The target is an FtsK gamma domain-containing protein from Acinetobacter.

Target sequence: MDISEEDYQKAVAVVRKCLSGSVSNLQRKLYWGYGRAASAIDRMQDEFIVSPMSTSGRRDVYPEETHELWKELQAAKAQAVPEGFVLIKASDRDQEMLELIDQRDHMESQAEELKDKLQALYGVDFGEHSSCNFPFQNAIDYDDSDLVLVPKEPTEAMYIAGIDKRQSGGNTADVYKAMIEAQEQSHV

Starting binder sequence: GLTEAERRAIRRQLKAQFQQVRAEIQAVLDDPKSASPKEAIDFFRGLSYFRRSTNRKIDALAEDMAQ

This is the structural model for those sequences.
């Protein structure tokens, strides 16, 4: 379904304002039928305004910088270039960046699917991704705070670090800190 | 600041890291019983660290391109 540029920009404004790539939200906010709203969302996906739909049926809204990269790429592709030089290098940069963002987004979709499957298989509750609970962000926030995530059972590296600290005369607090440090050093 | 050659090297390194991490996730998806609950928790903690580190790099690269 073709959509006027004016109508399309109204839809983009709603998506940006609401931070929602939902077809249903566009229908409600603009009083549009499904076909028009879906066509606008499809175009926004092509223009790097919204992400592809995740396995959970959700779309993220990209920051404006991502869409600006797409616009730069389109301008470079449309420009007539006599015997090929500078604009190709800038276009390659923009394309590489968009591919990197795409790789990250697909990784996030795979990680969410893995979370769901492991929760079902082992009964482990990682929490739901929502406006009030961000399981992956919660783990990142612990890494940025005075608190760190540690396993309920010490790893072998933690055990060895704790034993080494005790043998060097460390008190119980020193042993605890050595075990935590060993776990953090297992990160890349 | 970084040169364009350095930025390109970082972009290519990050792409390779994402491809590797996606393959690791897919390997567990293909055989979910291969991971114990402890292994799953350790994996997601490592993944959150990777996400934090790479998102900071992606944001910095995108900001540089806007200038």
């Amino acid at each position: 379904m073709d959509i006027s540029e004016e109508d399309y920009q109204k839809a983009v404004a709603v998506v940006r304002k609401c931070l929602s790539g939902s077809v249903s939200n566009l229908q409600r906010k603009l009083y549009w039928g499904y076909g028009r709203a879906a066509s606008a969302i499809d175009r926004m996906q092509d223009e790097f305004i919204v992400s592809p739909m995740s396995t959970s049926g959700r779309r993220d809204v990209y920051p404006e910088e991502t869409h600006e990269l797409w616009k730069e790429l389109q301008a470079a592709k449309a420009q007539a270039v006599p015997e090929g030089f500078v604009l190709i290098k800038a276009s390659d940069r923009d394309q590489e960046m968009l591919e990197l963002i795409d790789q990250r987004d697909h990784m996030e979709s795979q990680a969410e699917e893995l979370k769901d499957k492991l929760q079902a298989l082992y009964g482990v509750d990682f929490g739901e991704h929502s406006s009030c609970n961000f399981p992956f962000q919660n783990a990142i926030d612990y890494d940025d705070s005075d608190l760190v995530l540690v396993p309920k059972e010490p790893t072998e590296a933690m055990y060895i670090a704790g034993i080494d600290k005790r043998q060097s005369g460390g008190n119980t607090a020193d042993v605890y800190k050595a075990m935590i440090e060993a776990q953090e050093q297992s990160h890349v | 600041g970084l040169t364009e050659a350095e930025r390109r090297a970082i972009r290519r390194q990050l792409k390779a890291q994402f491809q590797q991490v996606r393959a690791e996730i897919q390997a567990v998806l293909d055989d979910p019983k291969s991971a114990s609950p402890k292994e799953a928790i350790d994996f997601f903690r490592g993944l959150s660290y990777f996400r934090r580190s790479t998102n900071r790099k992606i944001d910095a690269l995108a900001e540089d391109m806007a200038q």

Every structure and effect reported here comes from a computed prediction of the interface, not from measurement.

## Design 1: L14Y

The binder with L14Y is predicted to be a far weaker hit than the starting design, which remains the running best. In binder helix 1, L14 rests against target L100. With tyrosine there, the binder cannot be placed reliably, perhaps because the large, polar-tipped ring fits this hydrophobic contact poorly.

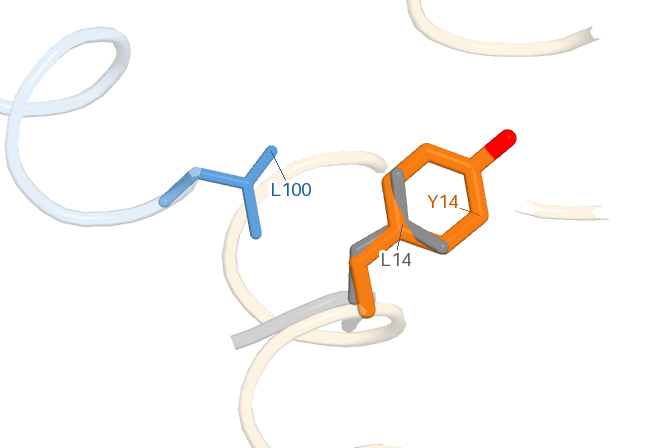
L14Y overlaid on the earlier pose beside target L100, with the old side chain gray, the new one orange and target residues blue. Throughout, dashed lines are the polar contacts of just the one model drawn; the text follows the consensus of the predictions, so the two can differ.

## Design 2: S36Q

Introduced into the running best, S36Q produces a large loss in predicted binding. S36, in the loop between the binder's helices, only grazes target Y122, yet the variant has no dependable pose. That slight contact does not explain the loss.

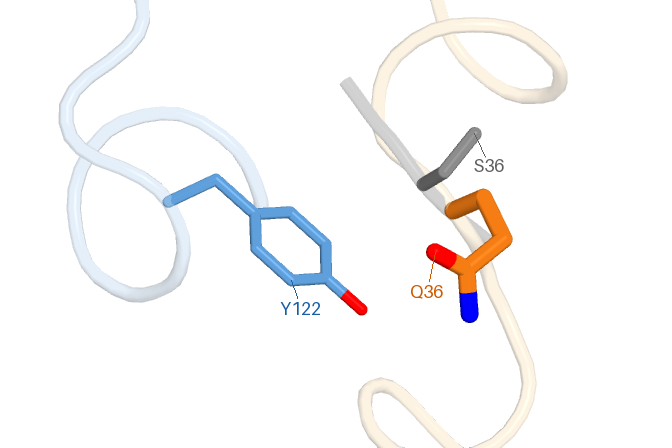
S36Q overlaid on the earlier pose, beside target Y122.

## Design 3: L14G

L14G is computed to be strongly unfavorable for binding. Glycine removes the side chain that meets target L100 and tends to destabilize helices, and no clear binding mode remains. With tyrosine also disfavored, the position seems to need a hydrophobic side chain of about leucine's size.

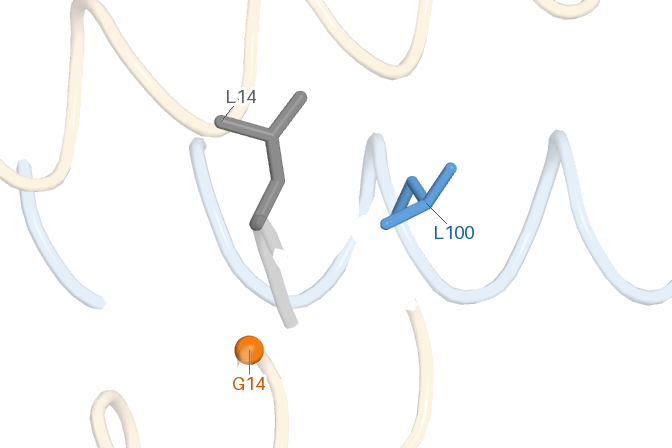
L14G beside target L100.

## Design 4: L47S and R51K

Compared with the running best, L47S with R51K is predicted to reduce affinity sharply. In binder helix 2, both original residues lie against target M107, and R51 also forms a salt bridge with target E108. The variant's placement is uncertain. Serine gives up hydrophobic surface, while lysine keeps the charge with less reach; either could contribute.

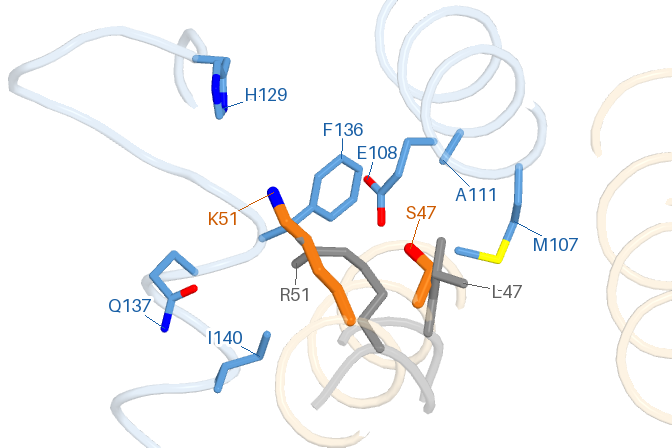
L47S and R51K overlaid on the earlier pose, near target M107, E108 and A111.

## Design 5: F44M

F44M renders the binder more potent in predicted binding and is carried into the running best. In helix 2, methionine meets the same target residues as phenylalanine: L114, K115, L118, F126 and F136. Its flexible chain may let the helix settle better on this largely hydrophobic patch. As the pose shifts, binder A40 reaches target L118 and Y122, and binder R45 hydrogen-bonds to the backbone of target A139, while binder L47 leaves target M107.

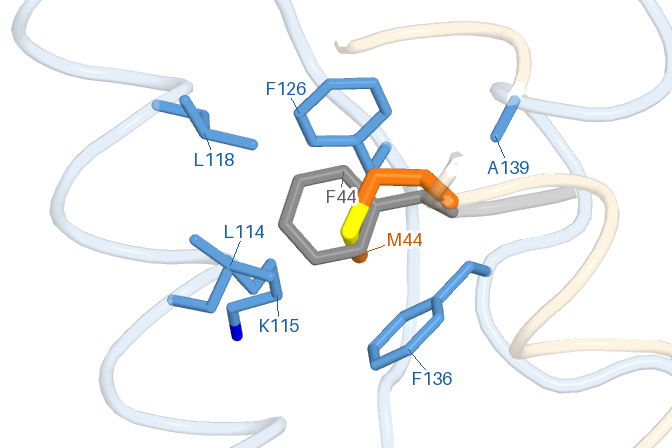
F44M with the old binder overlaid on the new pose, among target L114, K115, L118, F126 and F136.

## Design 6: S36F

What S36F produces is much weaker predicted binding. Replacing the loop serine near target Y122 again leaves no reliable pose. Since polar glutamine and aromatic phenylalanine both fare badly, serine's small size or its ability to cap the start of helix 2 may matter, though the contacts do not establish this.

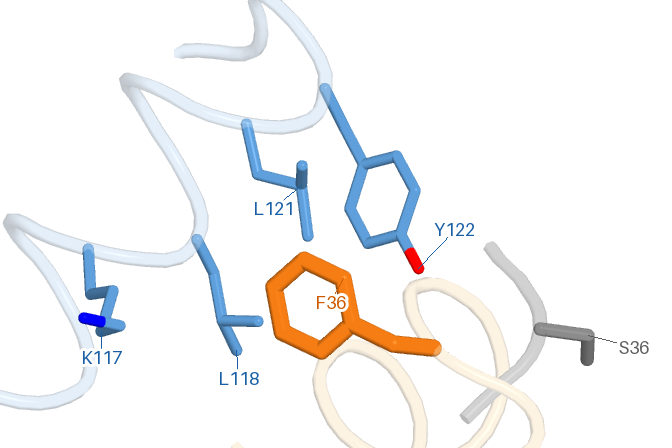
S36F overlaid on the earlier pose, near target K117, L118, L121 and Y122.

## Design 7: A40F and D42I

With A40F and D42I, the binder is expected to be a far weaker hit than the running best. In helix 2, A40 nestles against target L118 and Y122, while D42 lies near the like-charged target D144. Removing that repulsion might help, but no convincing complex emerges. Crowding by phenylalanine is plausible, although neither substitution is tested alone.

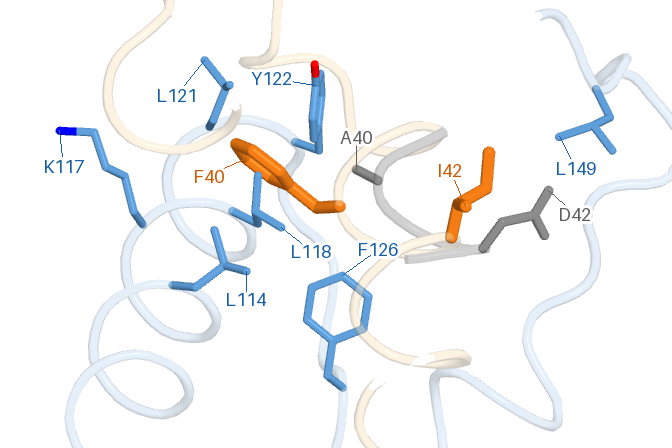
A40F and D42I overlaid on the earlier pose, near target L118, Y122 and F126.

## Design 8: L29Y

Added to the running best, L29Y causes a large loss in computed binding. L29, late in binder helix 1, touches target E113 and L114. The tyrosine variant has no settled position on the target, suggesting that a long, rigid ring fits poorly between these helices.

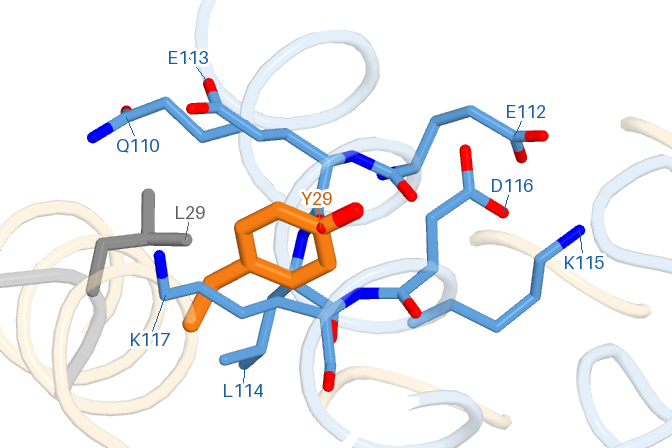
L29Y overlaid on the earlier pose, near target E113, L114 and K117.

## Design 9: F50M

For modelled binding, F50M is highly unfavorable. F50 in binder helix 2 sits against target M107, and with methionine the pose becomes uncertain. A flat, rigid ring may support this contact or the binder's own fold, so the exchange that helps at position 44 does not transfer here.

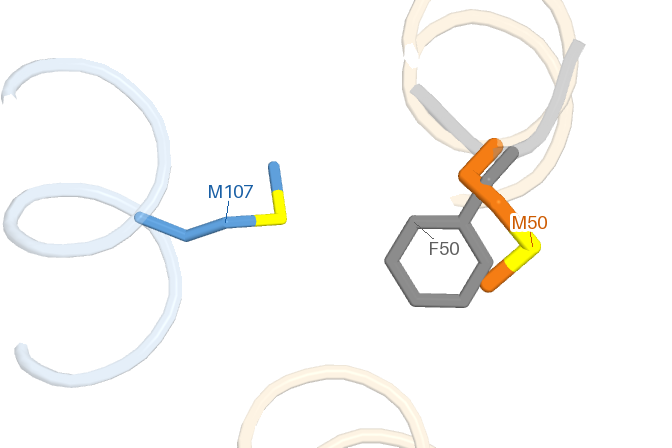
F50M overlaid on the earlier pose, beside target M107.

## Design 10: F18I

F18I, compared with the running best, is predicted to enhance affinity and is carried forward. In helix 1, isoleucine keeps phenylalanine's contacts with target Q103, R104 and M107 but loses L100. The smaller hydrophobic side chain may allow better seating. In the shifted pose, binder R12 forms a salt bridge with target E96, the backbone of binder L29 hydrogen-bonds to target K117, and binder R51 meets target A111. In exchange, binder I41, M44 and R45 lose contacts with target Y142, F136 and A139, respectively.

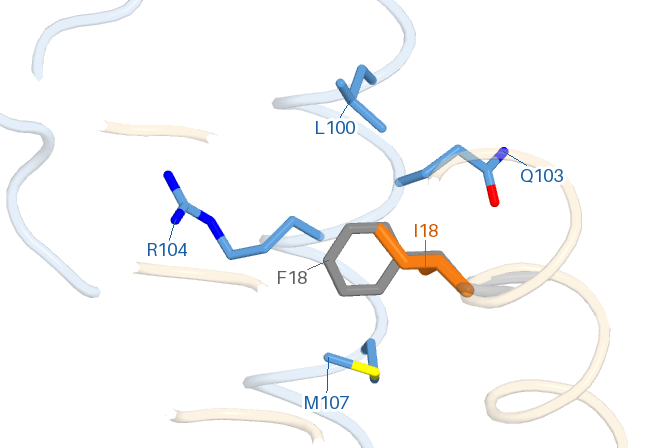
F18I with the old binder overlaid on the new pose, among target L100, Q103, R104 and M107.

## Design 11: R51S and R56K

R51S with R56K leaves predicted potency about the same, and the running best is unchanged. In binder helix 2, R51 forms salt bridges with target E108 and E112, and R56 with target E153. Serine merely brushes target E108 and P135, and lysine finds no steady partner. The pose moves, breaking the hydrogen bond to target K117 but bringing binder E4, P37 and I41 against target I88, L149 and Y142, respectively. This packing may offset the lost salt bridges.

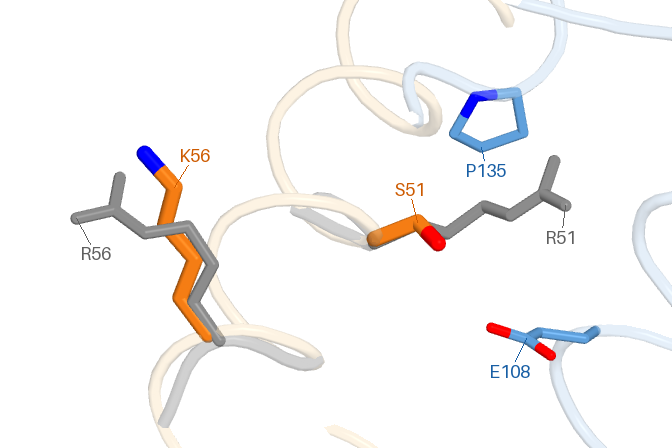
R51S and R56K with the old binder overlaid on the new pose, showing target E108 and P135.

## Design 12: R45G and L61K

R45G and L61K together produce far weaker modelled binding. In binder helix 2, R45 leans on target F136 and L61 on target M97; the variant has no trustworthy pose. Glycine may loosen the helix, and lysine brings charge to a hydrophobic contact, but their effects cannot be separated.

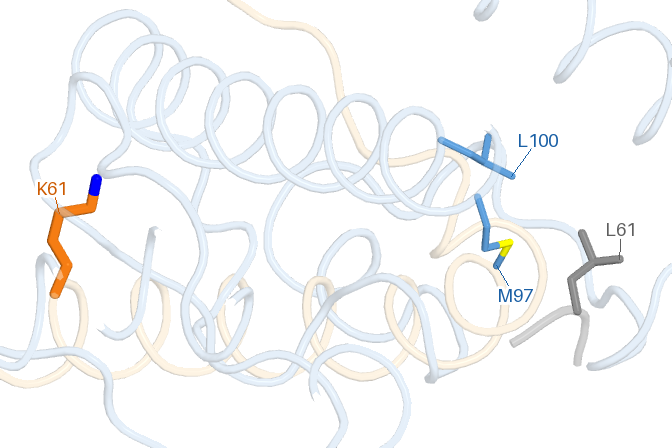
L61K overlaid on the earlier pose, near target M97 and L100.

## Design 13: R45Y and A62L

The binder with R45Y and A62L is a stronger predicted hit and becomes the running best. Both positions are in helix 2. Where arginine touches target F136, tyrosine lies against target N138, A139 and Y176 and hydrogen-bonds to the backbone of N138 and A139. Where alanine scarcely reaches target M97, leucine engages both M97 and I101. Binder I41 and D42 also gain contacts with target F126 and A173, respectively, and binder R52 forms a salt bridge with target E153. Both substitutions plausibly fill available space, but neither can be credited alone.

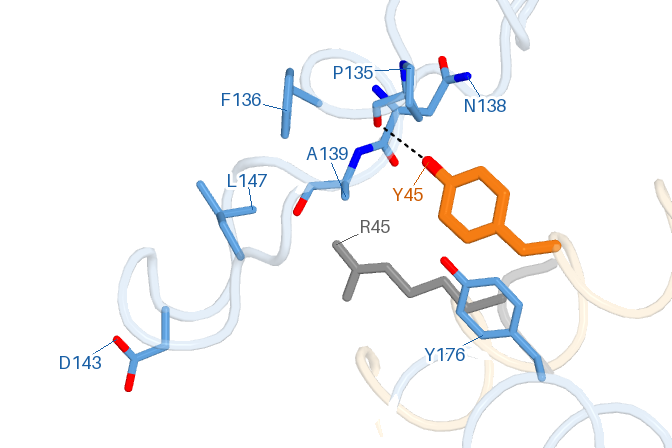
R45Y among target F136, N138, A139 and Y176.

## Design 14: N55R and I58K

Introduced into the running best, N55R and I58K produce a steep loss in predicted binding. In binder helix 2, N55 hydrogen-bonds to target R104, and I58 contacts target L100 and R104. The variant cannot be positioned with confidence. Both substitutions put positive charge near that target arginine, so repulsion is a plausible cause.

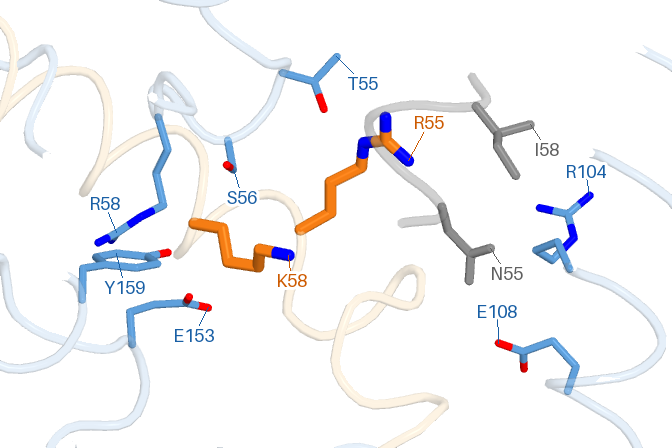
N55R and I58K overlaid on the earlier pose, near target R104, E108 and E153.

## Design 15: P37S

P37S is predicted to be very unfavorable for binding. At the start of binder helix 2, P37 rests against target Y122 and Y142. Serine yields no well-defined complex, possibly because it lacks proline's nonpolar ring and backbone rigidity.

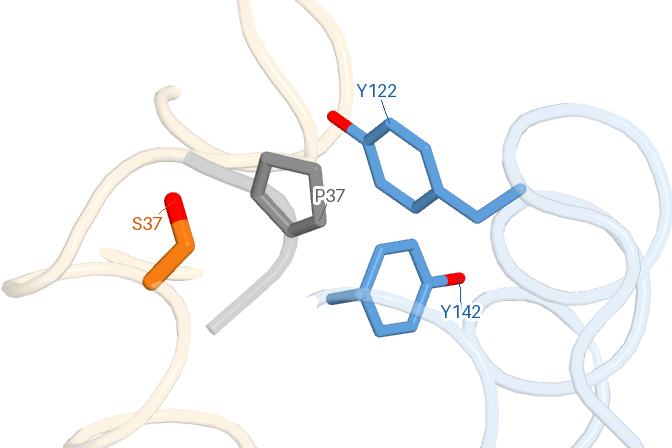
P37S overlaid on the earlier pose, beside target Y122 and Y142.

## The overall best

Design 13, carrying F18I, F44M, R45Y and A62L, ranks highest, with far better predicted binding than the start.

Final binder sequence: GLTEAERRAIRRQLKAQIQQVRAEIQAVLDDPKSASPKEAIDFMYGLSYFRRSTNRKIDALLEDMAQ

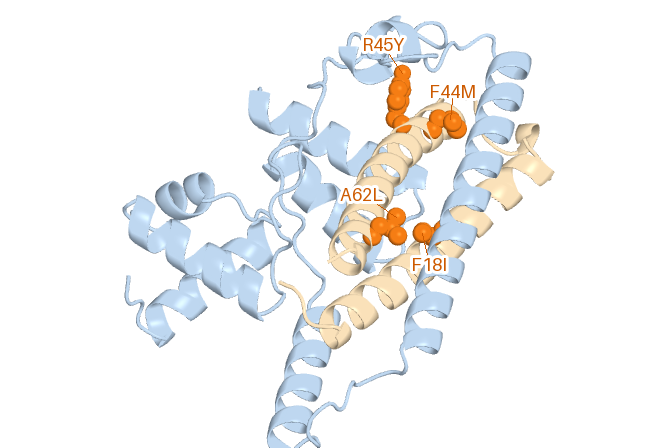
The final complex, with the target pale blue, the binder pale orange and the side chains that differ from the start as orange spheres.

## What the predictions favor

The predictions favor hydrophobic binder side chains along the target helix bearing M97, L100, M107, L114 and L118. Fit appears to matter more than bulk: leucine at binder positions 14 and 29, isoleucine at 18, methionine at 44 and phenylalanine at 50. Tyrosine at 45 and leucine at 62 are favored as a pair, and S36 and P37 are best retained near target Y122.

Around this core, binder R8, R11, R12 and K15 pair with the acidic target E96 or E99, binder R22 and Q26 hydrogen-bond to target Q110, and binder N55 to target R104. The salt bridges from binder R51 and R56 appear more dispensable.

On the binder, the predictions disfavor tyrosine at 14 or 29, glycine at 14, larger residues at 36, serine at 37 and methionine at 50. Paired substitutions suggest, less firmly, avoiding bulk at 40, glycine at 45, a small polar residue at 47 and positive charge at 55, 58 or 61.